# Reshaping a minibinder against the phosphokinase PhnN

A histidine sits at the start of a helix, right beside an aspartate, on the surface of ribose 1,5-bisphosphate phosphokinase PhnN from Aurantimonadaceae. That histidine, its helix and a second helix nearby made up most of the site for an 85-residue minibinder. All structures and binding effects here came from calculation, not from experiment.

Target sequence (possibly one domain of the protein): MSPERVPSPGILLAVVGPSGAGKDTLLRMALDTIGREPRLRLAQRVITRPPDGATEDHASCSITAFEQGERTGAFCLTWRAHGLAYGLPCEIERDLEAGSLVVANLSRRSLREAAERFGRLAVAEITAPDHVLVERIRQRGRETAEEIARRLSRQAPLVLPPGTVRSVRIDNSGSAQAGAERLASHMRELLDLLPETQPAAGV

Starting binder: MRKNLTLEEALELIKEDLPEYSEELDKLFKEMVETDDPDKIILKVIEVLRILYEAYKNGEISEEKYERAERQFLNALAQFIKRNQ

The two are predicted to dock like this:
């Protein structure tokens, strides 16, 4: 099998960054700033949760249902971390083939596989200084001091896959509005890179 | 070679790079070791990390020194908290 299929015309924007960086807040604000844009789709992750765990802001399922979804092709990308399974719904492939900009919260470890699978990858790295991250995590009140200290262990430097279409690093230590404007600008630039849609309709 | 600094050693290295903060860093260290309350320790950690970040943003230390000092401090902190559980 040739690994070099023609890439889909759409772009997958991977949003990555440490816990406490404010990725979800910036995403929501950037989407609000852009407004209604039919070529822009937010991919919602499916995550397995402990039986009594709370749902973040996304779909969840049991590990048994997740494994069944893997076998039946419900997910186009899956990964495991911290005793949980994560999946991107297969509908994002249709969105990418239709020429959409699809935005997804991903692990930095999944970037290479995403680039290989989807072809056109862009990256937004959301960062913040460690004192900001610690303060935000502490204010949530769910972690002990030891857990916070361990979560501060530095992640490996971000390694962009070859052929990444575009990347930006957004420092979210200042106003959330400034960070969201930079993310929205990045999304607008990516929208401009989408090919014109030209279905062969009516022939 | 010794890769893991004690909390005191990590703070001494910060004071070598930022001597104008020595009094404040000494106070923060004393407060961290005098309490059994982990939440109070984390508040002092935030202040140390803020000092490092502000010094870097003001050009008082290089990016390389900032990143190294922060890594050494956080590693030392993790061991300090573990030993005092």
């Amino acid at each position: 099998m040739s690994p070099e299929r023609v890439p889909s015309p759409g772009i997958l924007l991977a949003v990555v960054g440490p816990s406490g960086a404010g990725k979800d807040t910036l995403l929501r604000m950037a989407l609000d700033t852009i407004g209604r844009e039919p070529r822009l789709r937010l991919a919602q992750r499916v995550i397995t949760r402990p039986p009594d765990g709370a749902t973040e802001d996304h779909a969840s399922c049991s590990i048994t249902a997740f494994e069944q979804g893997e076998r039946t092709g419900a997910f186009c990308l899956t990964w495991r971390a911290h005793g949980l399974a994560y999946g991107l719904p297969c509908e994002i492939e249709r969105d990418l083939e239709a020429g959409s900009l699809v935005v997804a919260n991903l692990s930095r470890r999944s970037l290479r596989e995403a680039a290989e699978r989807f072809g056109r990858l862009a990256v937004a790295e959301i960062t913040a200084p460690d004192h900001v991250l610690v303060e935000r995590i502490r204010q949530r009140g769910r972690e002990t001091a030891e857990e916070i200290a361990r979560r501060l262990s530095r992640q490996a430097p971000l390694v962009l896959p070859p052929g990444t279409v575009r990347s930006v690093r957004i420092d979210n230590s200042g106003s959330a509005q400034a960070g969201a404007e930079r993310l929205a600008s990045h999304m607008r630039e990516l929208l401009d890179l989408l090919p014109e849609t030209q279905p062969a309709a009516g022939v | 070679m010794r890769k893991n600094l004690t909390l005191e050693e990590a703070l001494e290295l910060i004071k070598e790079d930022l001597p104008e903060y020595s009094e404040e860093l000494d106070k923060l260290f004393k407060e961290m070791v005098e309490t059994d309350d982990p939440d109070k320790i984390i508040l002092k950690v935030i202040e140390v990390l803020r000092i490092l970040y502000e010094a870097y943003k003001n050009g008082e230390i290089s990016e390389e020194k900032y990143e190294r000092a922060e890594r050494q401090f956080l590693n030392a902190l993790a061991q300090f908290i573990k030993r005092n559980q």

The binder faced the site with its third and fourth helices. Helix 3 ran along the target from Pro129 to Arg138, while helix 4 lay mainly against the stretch from Ala145 to Leu152 and also reached Asp130. Each mutant was made from, and compared with, the best design up to that point, which I call the parent.

## 1. D39Q

D39Q was computed to be strongly unfavorable. In the starting design, Asp39 on binder helix 3 formed a salt bridge with the target's Arg138. Glutamine can hydrogen-bond but has no charge to offer an arginine, and the mutant could not be placed reliably on the target. Losing the charge pair is a plausible cause, and the starting design remained the parent.

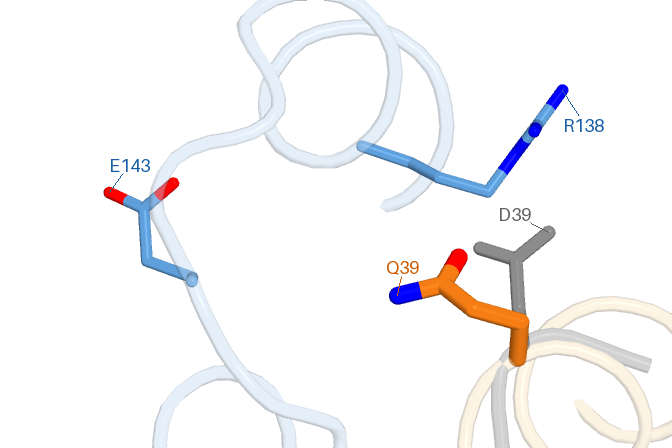
D39Q near Arg138 and Glu143, with the old side chain in gray, the new one in orange and target residues in blue. Throughout, dashed lines are the polar contacts of just the one model drawn; the text follows the consensus of the predictions, so the two can differ.

## 2. E70N

The E70N mutant was superior by the score. Glu70 on helix 4 had pressed against the target's Asp130, putting two negative charges together. Asn70 stayed in contact and hydrogen-bonded to the aspartate instead. The binder's Leu74 also reached Asp130, while its Gln85 eased away from the target's Glu146. Trading repulsion for a hydrogen bond probably explains the gain, and this mutant became the parent.

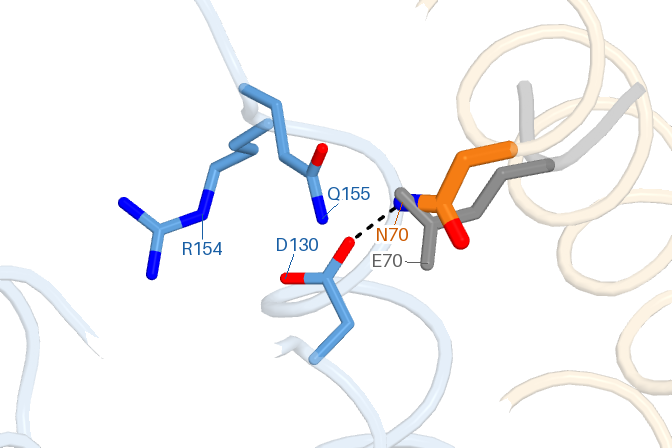
E70N with the target's Asp130, Arg154 and Gln155.

## 3. L43M

L43M left the score essentially unchanged. Leu43 on helix 3 had rested against the target's Arg138, which the more flexible methionine only grazed. Elsewhere, the binder's Asp39 regained its salt bridge to Arg138, and Gln85 its hydrogen bond to Glu146. These changes may have cancelled out, and the swap was not kept.

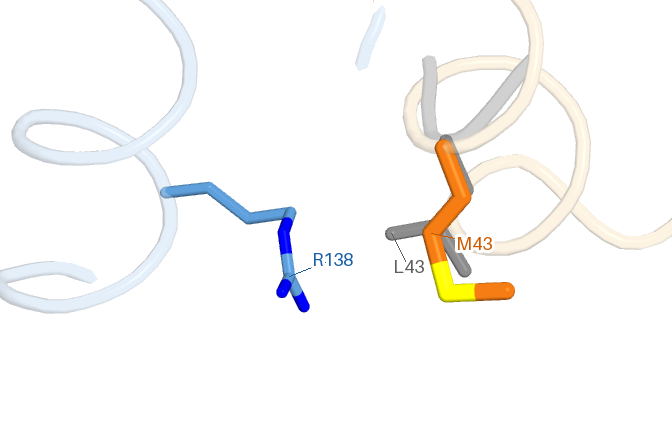
L43M beside the target's Arg138.

## 4. L49D

By the score, L49D was far inferior to the parent. Leu49 on helix 3 had covered the target's Asp130 and His131. Asp49 still touched both, hydrogen-bonding to their backbone and making a further bond to His131, but it brought a negative charge close to Asp130.

The binder's Asn70 lost its hydrogen bond to Asp130, and Ile46 shifted from the target's Val134 and Glu135 to His131. New contacts from Ile42 to Ala149 and from Val45 to Val134 did not rescue the mutant. Repulsion and the cost of stripping water from a carboxylate probably outweighed the added bonds.

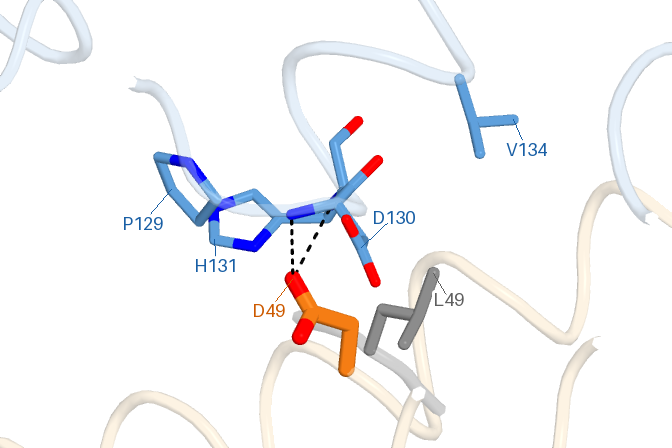
L49D among the target's Pro129, Asp130, His131 and Val134.

## 5. Y53W

Swapping in tryptophan with Y53W was computed to be about neutral. Tyr53 on helix 3 had lain against the target's Pro129 and His131, and Trp53 did the same, although the binder's Leu74 lost touch with Asp130. Either aromatic ring seemed able to cover this patch, so the tyrosine stayed.

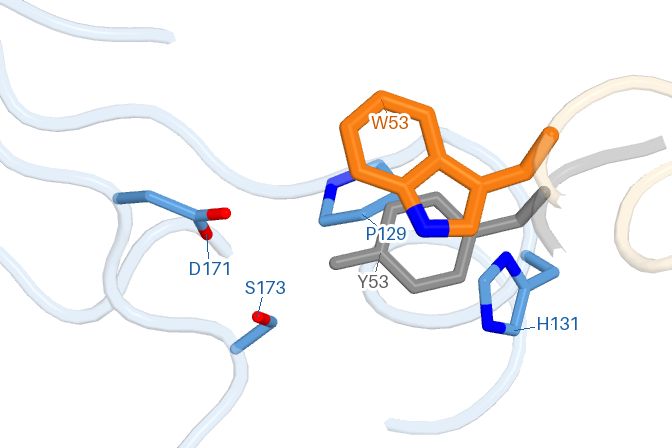
Y53W with the target's Pro129, His131, Asp171 and Ser173.

## 6. L43K and A78E

Together, L43K and A78E were computed to be unfavorable. On helix 3, Lys43 replaced a nonpolar contact with a positive charge near the target's Arg138. On helix 4, Ala78 had sat against the target's Ala149, whereas Glu78 reached Arg150, hydrogen-bonded to Ser153 and formed a salt bridge with Arg154.

The binder's Lys82 also ended up near Arg154, a second pairing of like charges. These repulsions may have outweighed the glutamate's new bonds, but neither swap was tested alone. Both were dropped.

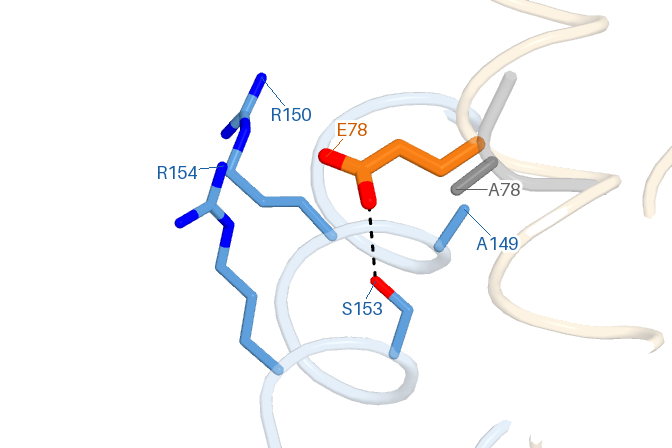
A78E with the target's Ala149, Arg150, Ser153 and Arg154.

## 7. L74E

L74E proved much inferior by the score. Leu74 on helix 4 had nestled against the target's Leu152 and Asp130, and with glutamate there the model found no dependable binding arrangement. A carboxylate would be a poor partner for both, since it is costly to bury against a leucine and is repelled by an aspartate.

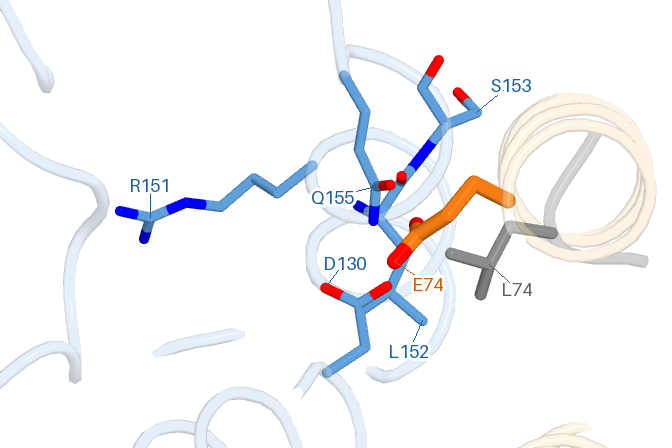
L74E laid onto the parent's pose, with the target's Asp130, Arg151, Leu152, Ser153 and Gln155.

## 8. R50V

The computed effect of R50V was heavily unfavorable. Arg50 on helix 3 had leaned on the target's His131, while the valine mutant had no trustworthy placement from which to read contacts. Valine is short, branched near the backbone and a weaker helix former, so it may have failed to reach the histidine or unsettled the helix. The parent was retained.

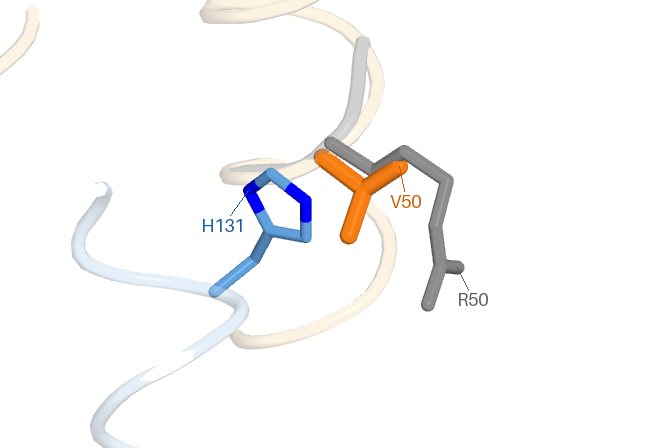
R50V laid onto the parent's pose, next to the target's His131.

## 9. R50K

R50K was computed to be favorable. Lys50 lay against the target's His131 as the arginine had, preserving the length and positive charge that valine lacked. Elsewhere, the binder's Ile42 picked up Val134 and its Glu63 formed a salt bridge with Arg169. Less helpfully, its Glu67 approached Asp130, and Leu74 lost contact with that residue.

The contact at position 50 does not itself explain the gain, which may have come from a small resettling of the interface. The new parent carried E70N and R50K.

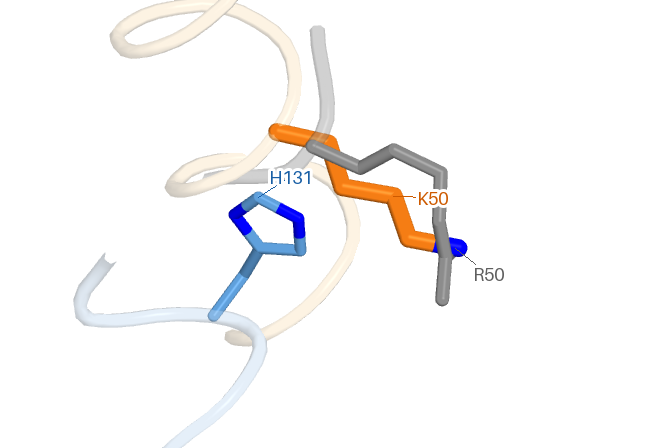
R50K next to the target's His131.

## 10. L49D

Made on this newer parent, L49D was inferior by the score, though less drastically than before. Asp49 again replaced leucine's nonpolar cover with hydrogen bonds to the target's Asp130 and His131, and again sat close to the charge of Asp130.

Helix 3 slid as well. The binder's Ile42 left Val134 and Arg138 for Ala149, Ile46 left Val134 for His131, and Val45 moved onto Val134. Seeing a similar shift on two parents suggested that the aspartate was responsible, and Leu49 stayed.

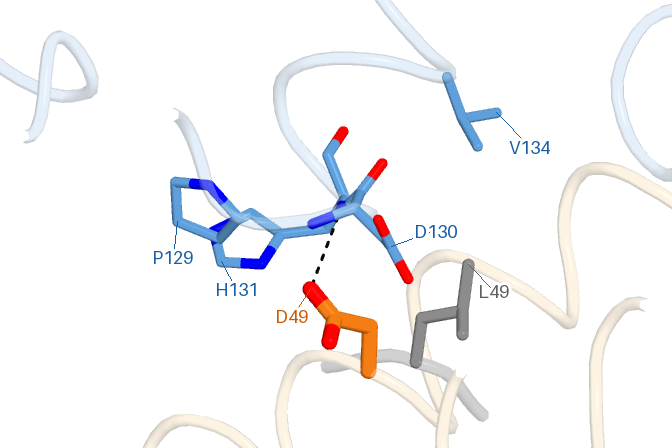
L49D on the newer parent, with the target's Pro129, Asp130, His131 and Val134.

## 11. Q85M

Q85M made no real difference to the score. Gln85, the binder's last residue, only brushed the target's Glu146 in the parent, and Met85 made no lasting contact. This loose end apparently contributed little, and the swap was not carried forward.

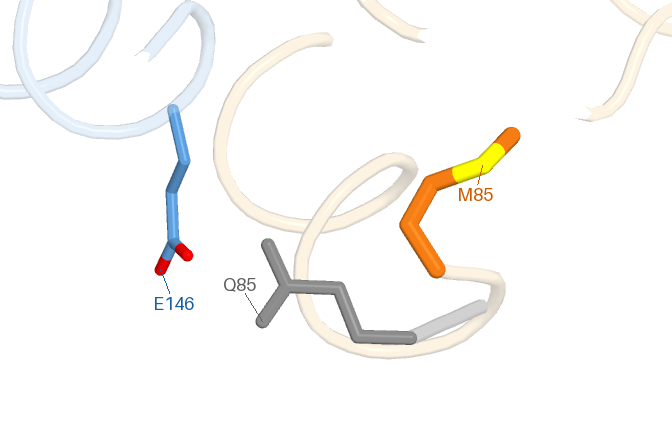
Q85M near the target's Glu146.

## 12. L43R and R71V

The mutant combining L43R and R71V came out inferior by the score. Arg43, like the earlier lysine, set a positive charge beside the target's Arg138. Arg71 on helix 4 had been doing three jobs, forming a salt bridge with the target's Asp130, hydrogen-bonding to the backbone of Leu152 and resting against Ser153. Val71 kept only a faint touch on Ser153.

The binder's Asp39 paired with Arg138 and its Glu67 moved away from Asp130, but that was not enough. Either swap could have caused the decline, and neither was kept.

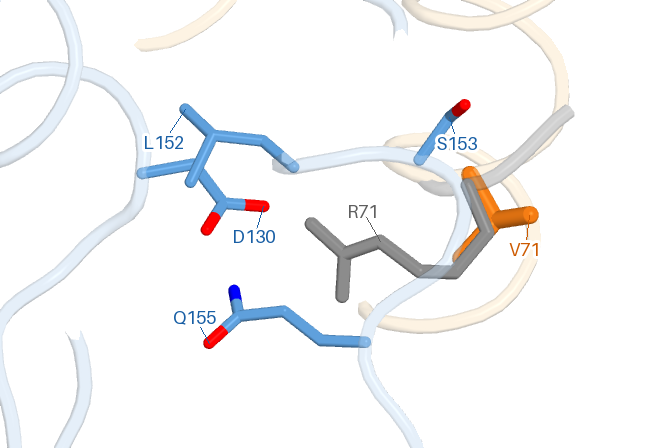
R71V with the target's Asp130, Leu152, Ser153 and Gln155.

## 13. R71E

On its own, R71E was computed to be very unfavorable. Glu71 held no consistent contact with the target, so the arginine's links to Asp130, Leu152 and Ser153 all disappeared. The binder's Ile42 also lost Val134, Glu63 lost Arg169, and Glu67 drew back from Asp130. Arginine's long, positive, hydrogen-donating side chain appeared well matched to an aspartate and a backbone carbonyl, and glutamate could satisfy neither.

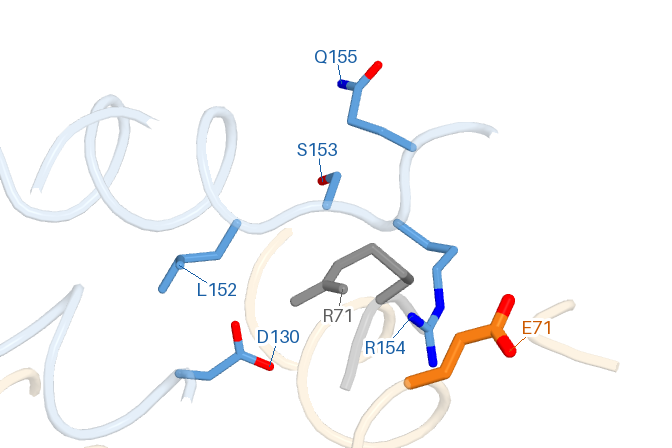
R71E with the target's Asp130, Leu152, Ser153, Arg154 and Gln155.

## 14. I42Y and R71F

Pairing I42Y with R71F gave an unfavorable computed result. Ile42 on helix 3 had touched the target's Val134, Arg138 and Ala145. Tyr42 kept the first two and exchanged Ala145 for Ile148, while Phe71 made none of the arginine's contacts.

The binder's Asp39 gained its bridge to Arg138, but Leu43 came off that residue, Glu63 lost Arg169, and Glu67 left Asp130. Losing Arg71 is the likelier culprit given the previous mutant, although the tyrosine's own effect could not be separated. The parent stood.

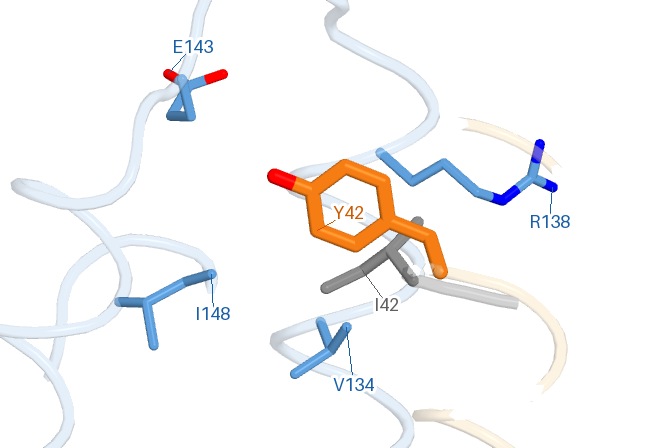
I42Y with the target's Val134, Arg138, Glu143 and Ile148, with the old binder laid onto the new pose.

## 15. L49Y

The score put L49Y far below the parent. With tyrosine replacing the leucine that covered the target's Asp130 and His131, no convincing complex emerged. The ring may simply have been too large. Taken with the aspartate results, this suggested that position 49 needed a side chain both nonpolar and moderate in size.

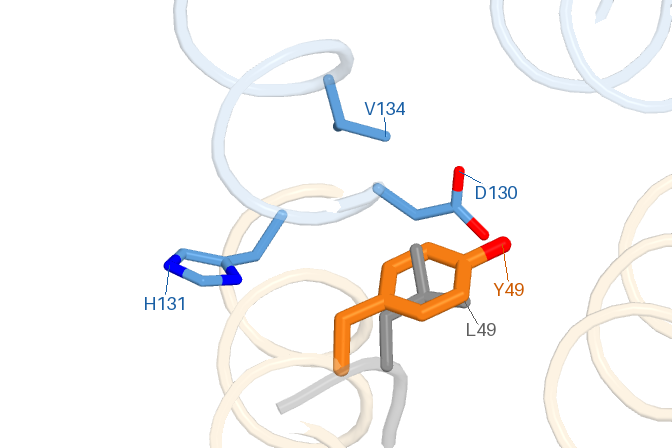
L49Y with the target's Asp130, His131 and Val134.

## 16. R71E and K82D

R71E combined with K82D was computed to be unfavorable. Glu71 again gave up all the arginine's contacts. Farther along helix 4, Lys82 had lain against the target's Glu146, whereas Asp82 formed a salt bridge with Arg150. The binder's Ile42 lost Val134 and Arg138, and its Glu63 lost Arg169.

The decline was smaller than with R71E alone, so the new bridge may have partly compensated. K82D was never tested with Arg71 intact, and both swaps were discarded.

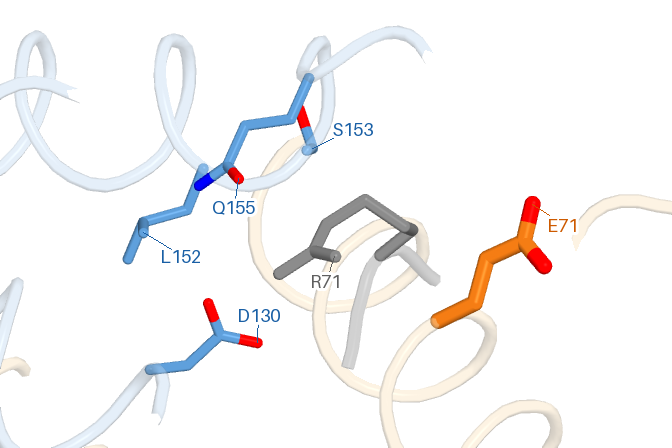
R71E in the double mutant, with the target's Asp130, Leu152, Ser153 and Gln155.

## 17. R2L and I42L

R2L with I42L yielded a mutant superior by the score. Position 2, in a loop at the binder's N-terminus, stayed clear of the target as either residue. Leu42 kept the isoleucine's contacts with the target's Arg138 and Ala145 but let go of Val134. The binder's Asp39 regained its salt bridge to Arg138, while Glu63 lost its bridge to Arg169.

Leucine suits a helix better than isoleucine does and may have seated this end more comfortably. Still, the contacts do not clearly explain the gain, and neither swap can take the credit alone. Both were kept.

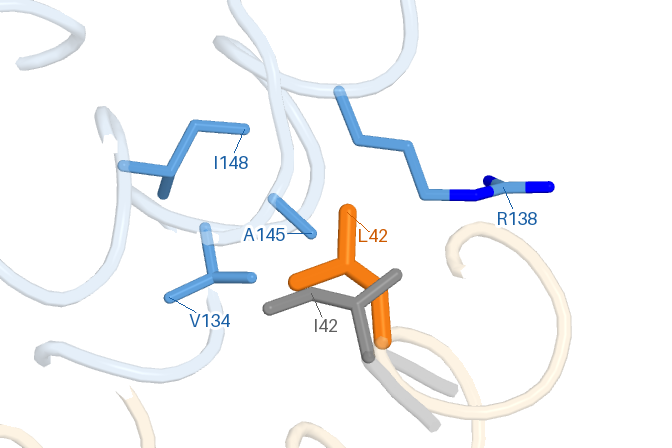
I42L with the target's Val134, Arg138, Ala145 and Ile148.

## What this target wants from a binder

The best design carried R2L, I42L, R50K and E70N. It was far superior to the starting binder by the score, and its interface was predicted with confidence.

Final binder: MLKNLTLEEALELIKEDLPEYSEELDKLFKEMVETDDPDKILLKVIEVLKILYEAYKNGEISEEKYERANRQFLNALAQFIKRNQ

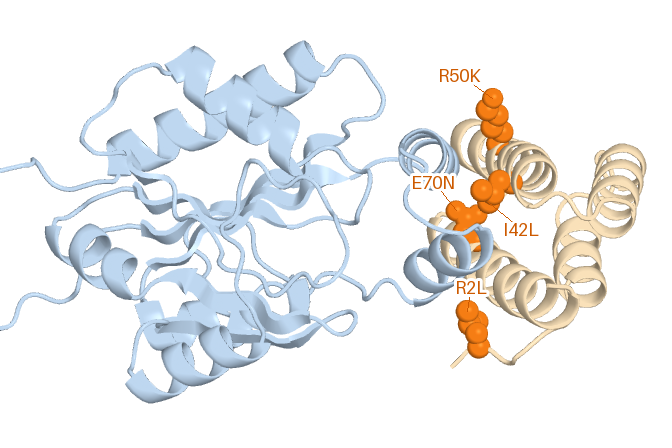
The final complex, with the target in pale blue, the binder in pale orange and the side chains that differ from the start as orange spheres.

Around the target's Asp130, the predictions favored a neutral hydrogen-bonding residue at binder position 70 and an arginine at 71, which also bonded to the backbone of Leu152. Around His131, they favored leucine at 49, a long basic side chain at 50 (lysine over arginine) and an aromatic ring at 53. At Arg138, they favored an aspartate at 39, with nonpolar neighbors at 42 and 43.

The modelled interface also rested on nonpolar contacts from the binder's Leu74 to the target's Leu152 and Ser153. Ile46 against Val134 and Glu135, and Leu77, Ala78 and Ile81 along the stretch from Ala145 to Arg150, completed the surface, though none of those four was changed on its own.

The predictions argued against acids at binder positions 49, 70, 71 and 74, all within reach of Asp130, even where they added hydrogen bonds. They also disfavored a bulky ring at 49, a short branched residue at 50 and, on the weaker evidence of double mutants, a positive charge at 43.